The target was a cupin from Pseudomonadota.

Target sequence: MNDPTNRTLAPLDTFHLNPAELVVETVRAVEGVVQQGQLSVQVLMVTEELVMLKVWRKKGLIDPSHVHQDHESVATLISGRMRNRIGDEEFVSEAGSVWRHSPGVVHSSEALEDCVQIEVKTPARKTWA

Starting minibinder sequence: GRVTKEELKEYDILAKIRNSDGIKYYIVEDKDGNFFAIRGDGEILPIEYEIEDDKLLLTIETYGVAMEYELPKKNFPKAYDAIEKALKAQQ

Backbone model:
Amino acid sequence: MNDPTNRTLAPLDTFHLNPAELVVETVRAVEGVVQQGQLSVQVLMVTEELVMLKVWRKKGLIDPSHVHQDHESVATLISGRMRNRIGDEEFVSEAGSVWRHSPGVVHSSEALEDCVQIEVKTPARKTWA
Amino acid sequence: GRVTKEELKEYDILAKIRNSDGIKYYIVEDKDGNFFAIRGDGEILPIEYEIEDDKLLLTIETYGVAMEYELPKKNFPKAYDAIEKALKAQQ
């Protein structure tokens, strides 16, 4: 453990939200390099077990191949087109498509258009390395 | 050094945000009217800030990543108002 900061997301103390009232975060630079394929994220809901995110991906954004051993996510695409590779499968997601990232399953993606997705992850903390 | 939890109480805390990676920041104003972020581990970080309509935009660089946060005035009125006042005073 190289960062002693508590990374557990605190459960939200309301049952209902208007997303216009929530923080949106956008990566602007990594190691001083301005990012070309913008990713923006909004934390919509946090419970004791789950975090729900809204994610915007600009056309051309690539999530390179990676794997997570200790969490699982499910996602649905609200708009856009996205190429997914999950394990040995590759497919194109369109509005309404759903997918999952199970622990230990390698995955990658490319935004073929500007995309909006909803993602739910467990546990409700940062567990990625 | 890093700011301890007891020392944090001595700052005027304008907002508390926790990003999607679970990193916590306190947005603070010091006695001289300077604004900065204190990360959950106590690290002091500079911020860039501006107002856009009803949103406070904060940029914080940490762990090699510069992240912009949009804080709606409705949910962060103390931070919005303090920074808006400071920006107007620069006129």

All structures, and the effect of every sequence change, were predicted computationally rather than measured.

## Candidate 1: S20H

The binder loop change S20H strengthened the modelled interaction and became the baseline. Serine had hydrogen-bonded to target E25 through both backbone and side chain. Histidine kept both bonds and also packed against target E25 and V41, so its ring probably helped by covering more surface while remaining polar.

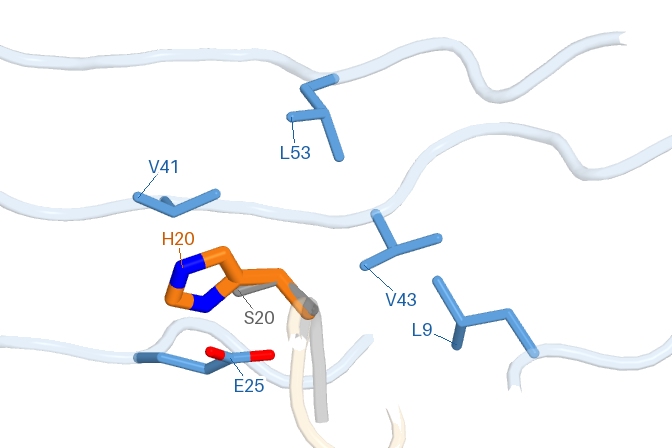
S20H, with the old side chain in gray, the new one in orange, and target residues including E25 and V41 in blue. Each close-up shows one of several predicted models, with close polar atoms joined by dashes; the text counts only contacts that most of the models share.

## Candidate 2: I23L, Y69H, L71I

With I23L in strand 2 and Y69H and L71I in strand 7, the binder was predicted to bind far more weakly, and the baseline stood. Binder Y69 had rested against target V23 and E25, and binder L71 against the same valine, while binder I23 had no consistent contact. The candidate could not be placed reliably. Disturbed packing around target V23 was a plausible cause, though no change was tested alone.

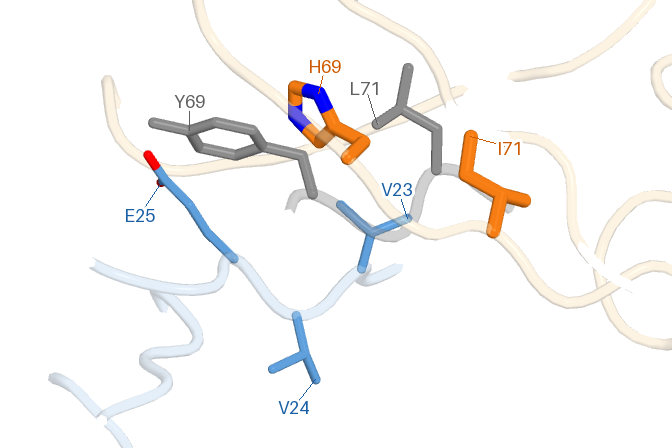
Y69H and L71I beside target V23, V24 and E25.

## Candidate 3: D41P

D41P, in a binder loop, had a strongly negative predicted effect and was dropped. Aspartate had only grazed target N6, and proline made no lasting contact. So small a loss did not explain the result; proline may have distorted the loop by restricting its backbone.

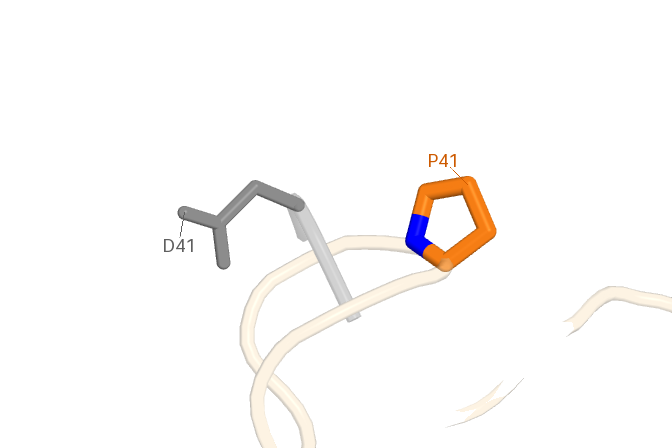
D41P, with the old binder superimposed on the new pose and no target residue near enough to draw.

## Candidate 4: N19Q, K74Y

The candidate carrying N19Q and K74Y fell far short of the baseline in silico and was set aside. Binder N19, in strand 1, had brushed target L9 and E25, while binder loop residue K74 had packed against target E21 and formed a salt bridge with it. Tyrosine could not supply that charge, but without a trustworthy pose the cause remained uncertain.

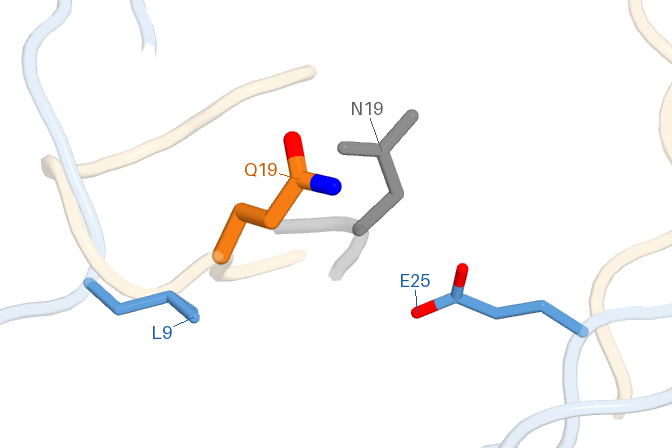
N19Q near target L9 and E25, with the candidate overlaid on the earlier design's pose.

## Candidate 5: R18Q, K24R, A66E

Combining R18Q, K24R and A66E gave tighter predicted binding, and all three entered the baseline. In binder strand 1, Q18 kept arginine's packing against target L9 and added packing and a backbone hydrogen bond at target A10. In strand 2, binder K24 had scarcely reached target N6, whereas R24 formed a salt bridge with target D3 and bonded to the backbone of target T8.

In strand 7, binder E66 preserved alanine's backbone pairing with target R28 and A29 and added packing against that arginine. Binder L8 and Y26 also met target M1. A broader hold on the target's N-terminal loop may have helped, but the credit belonged to the set.

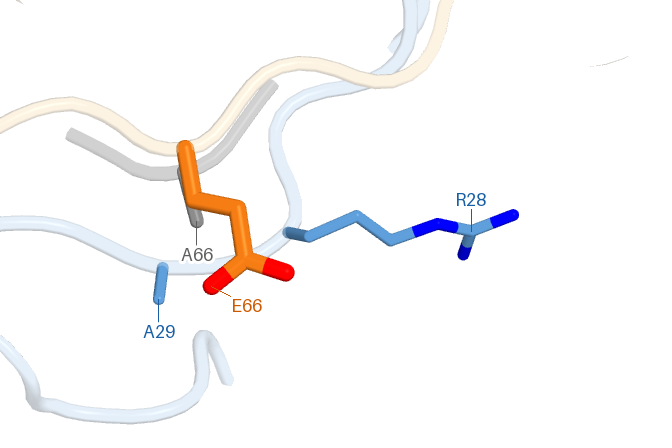
A66E alongside target R28 and A29.

## Candidate 6: F76W

The modelled interaction got weaker with the binder loop change F76W, so phenylalanine stayed. Both rings packed against target V23, leaving the difference unexplained by contacts. The larger indole may have fitted the space less comfortably.

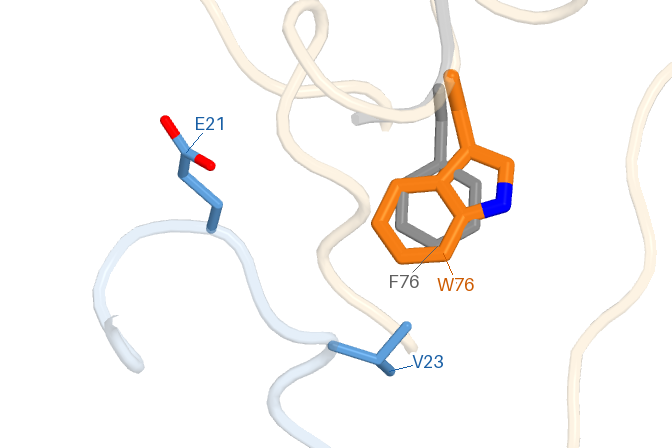
F76W near target E21 and V23.

## Candidate 7: H20F, R24Y, I38Q

Together, H20F, R24Y and I38Q underperformed in silico, and none was kept. Binder F20 retained the backbone bond to target E25 and the packing against target E25 and V41, but lacked histidine's side-chain hydrogen bond. Binder Y24 lost arginine's links to target D3 and T8. Target M1 lost a faint contact with binder I38, in strand 3, along with its packing against binder L8 and Y26. Either the missing polar bonds or a looser target N-terminus could have been responsible.

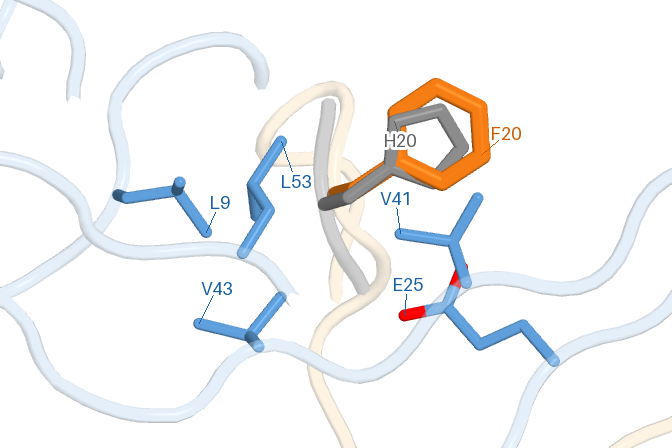
H20F among target L9, E25, V41, V43 and L53.

## Candidate 8: R24Q, Y63L, E66W

The predicted effect of R24Q, Y63L and E66W was negative, leaving the baseline in place. Binder Q24 merely skimmed target A10, giving up the bonds to target D3 and T8. In a binder loop, Y63 had leaned on target R7, whereas L63 only brushed target E31. Binder W66 kept its backbone pairing but stopped packing against target R28, and binder Y26 left target M1. As in candidate 7, replacing binder R24 coincided with a poorer hold on the target's N-terminal loop, a possible shared cause.

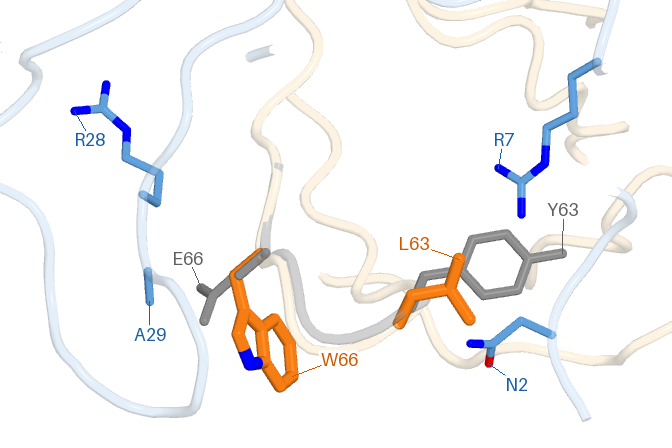
E66W and Y63L with target N2, R7, R28 and A29.

## Candidate 9: M67K, K74R

M67K with K74R made the modelled interaction much weaker, and the pair was discarded. Binder M67, in strand 7, had lain across target E25, T26 and V27, and binder K74 had paired with target E21. No dependable pose emerged. Since arginine preserved the charge at position 74, the likelier problem was placing a charged lysine where nonpolar methionine had packed.

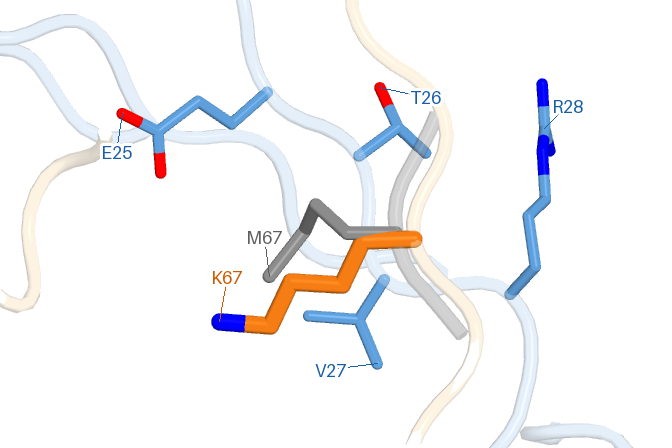
M67K beside target E25 through R28, with the candidate superimposed on the earlier design's pose.

## Candidate 10: D21E, E68P

A binder with D21E and E68P was expected to bind far more weakly and was not carried forward. Binder loop residue D21 had contacted target T127 and W128. Binder E68, in strand 7, had paired backbone to backbone with target T26 and formed a salt bridge with target R28. The new arrangement was too uncertain to read, but proline lacks a backbone amide hydrogen and probably disrupted the strand pairing.

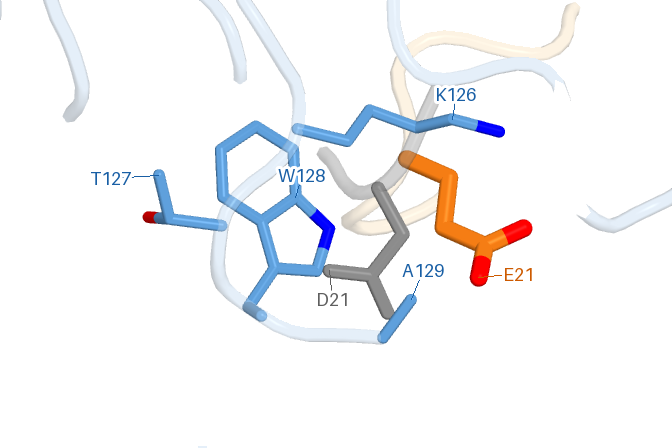
D21E next to target K126, T127, W128 and A129.

## Candidate 11: E68V, N75T

E68V and N75T together outperformed the baseline in silico and were adopted. Binder V68 kept the backbone bond to target T26 and the packing against target R28, but gave up the salt bridge. That arginine now formed salt bridges with binder E48 and E66 and packed against binder T59. Binder loop residue T75 retained asparagine's hydrogen bond to the backbone of target E21, without its packing. Valine's preference for strands and the new partners for target R28 may both have helped, although neither change was isolated.

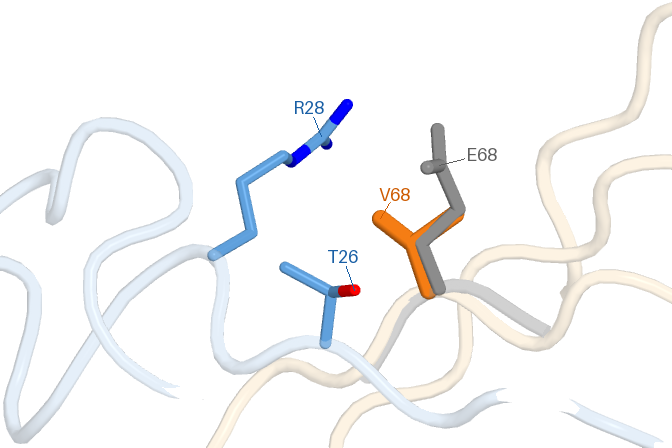
E68V by target T26 and R28.

## Candidate 12: Q18L, E66D

After Q18L and E66D, predicted binding weakened sharply, so the baseline was retained. Binder L18 still packed against target L9 but could not reproduce glutamine's hydrogen bonds to the backbone of target T8 and A10. Binder D66 kept its backbone pairing and salt bridge, yet the shorter side chain no longer packed against target R28. Binder I23 also lost contact with target R7. Lost hydrogen bonds, reduced reach or both could have accounted for the drop.

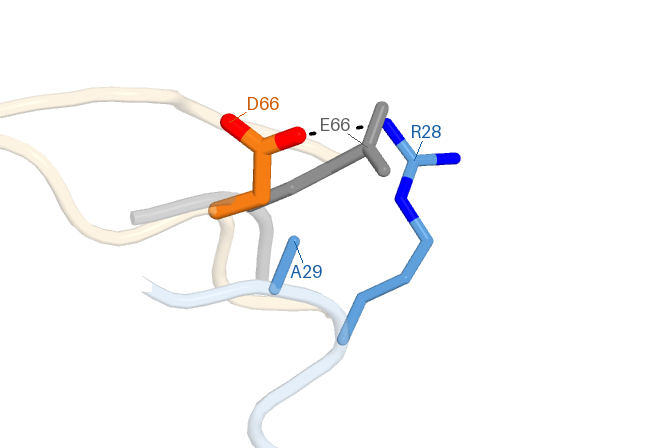
E66D with target R28 and A29.

## Candidate 13: E70H

E70H, in binder strand 7, left the modelled interaction essentially unchanged and was not adopted. Both residues packed against target V24 and paired with its backbone. Histidine added a hydrogen bond to target T26 without evident benefit, suggesting that the shared contacts mattered more than side-chain identity.

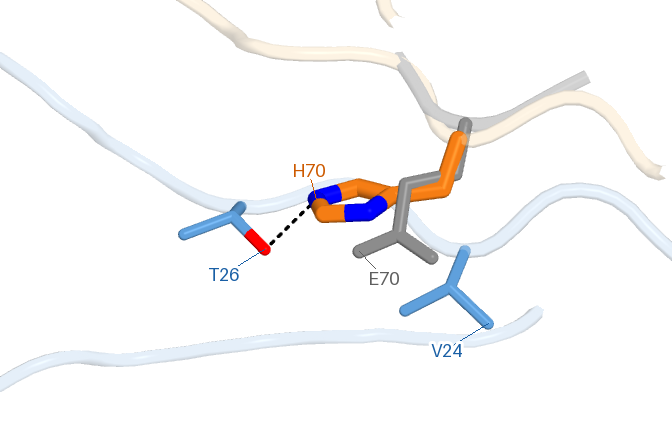
E70H near target V24 and T26.

## Candidate 14: M67Q, L71F

The strand 7 changes M67Q and L71F had a large negative predicted effect, and both were rejected. Binder M67 had covered target E25 through V27, and binder L71 had sat against target V23. The candidate had no convincing placement. Added polarity at position 67 or added bulk at 71 may have spoiled the fit, consistent with candidates 9 and 2, which also altered these positions.

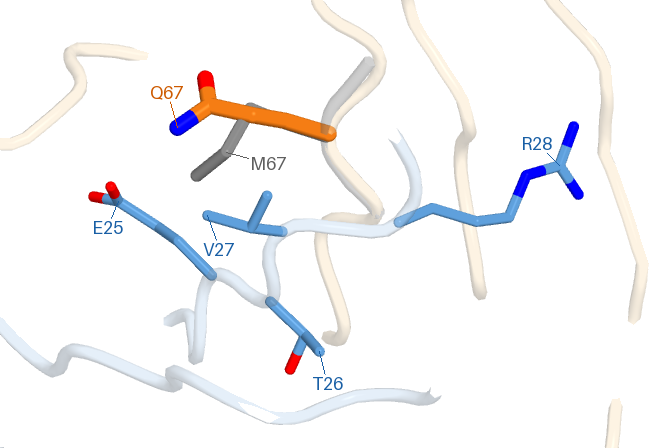
M67Q beside target E25 through R28, with the candidate mapped onto the earlier design's pose.

## Candidate 15: G42Q, K55W

With G42Q in strand 4 and K55W in strand 6, the binder was predicted to bind more weakly, and the baseline held. Binder Q42 lost glycine's marginal contact with target M1. Binder W55 grazed target A20, as lysine had, and also target L22. These faint contacts offered little explanation; the cost may have arisen within the binder's own fold.

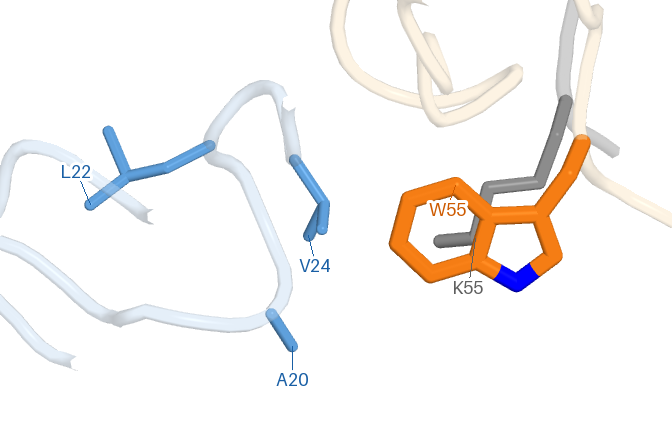
K55W near target A20, L22 and V24.

## Candidate 16: E48Q

The predicted effect of E48Q, in binder strand 5, was about neutral, and glutamate was kept. Glutamine lost the salt bridge to target R28, and binder T59 stopped packing there too. Those contacts seemed dispensable, perhaps because binder E66 still supplied a negative partner.

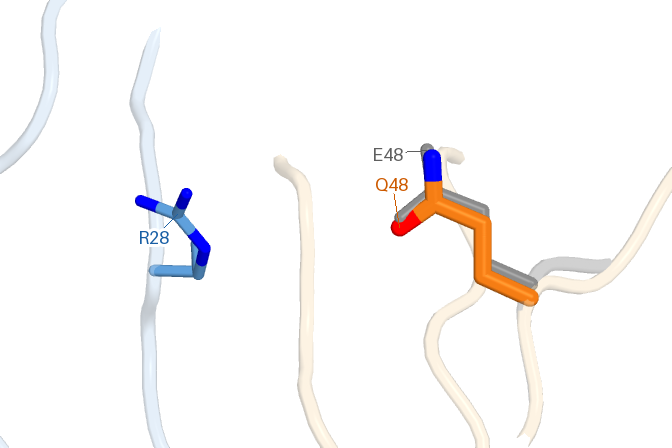
E48Q and target R28.

## The final design

Candidate 11 was the best overall and far outperformed the starting binder in silico. It carried R18Q, S20H, K24R, A66E, E68V and N75T, and its interface was predicted with confidence.

Final sequence: GRVTKEELKEYDILAKIQNHDGIRYYIVEDKDGNFFAIRGDGEILPIEYEIEDDKLLLTIETYGVEMVYELPKKTFPKAYDAIEKALKAQQ

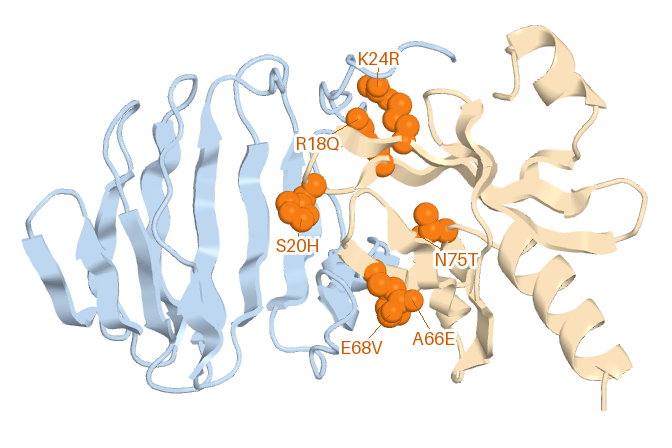
The whole final complex, with the target in pale blue, the binder in pale orange and side chains that differ from the start as orange spheres.

## What the predictions favored

The predictions favored a binder strand running along the target's backbone, with binder positions 66, 68 and 70 bonded to target R28 and A29, T26, and V24, respectively. Glutamate suited position 66, offering both charge and packing to target R28. Valine served at 68, and either glutamate or histidine at 70. Binder M67, Y69, L71 and F76 supplied nonpolar or aromatic packing along target V23 through V27, and every candidate that altered one of them fared worse, though only F76 was changed alone.

Around that strand, the preferred binder had a hydrogen-bonding ring, H20, against target E25 and V41, and hydrogen-bond donors, Q18 and R24, at the backbone of the target's N-terminal loop. It also retained a positive K74 opposite target E21.

The predictions argued against proline at binder position 41 and tryptophan at 76. Less directly, because the changes came in combination, they disfavored proline in the pairing strand, polar replacements for binder M67, a shorter acid at 66, and the loss of side-chain hydrogen bonds at 18, 20 or 24.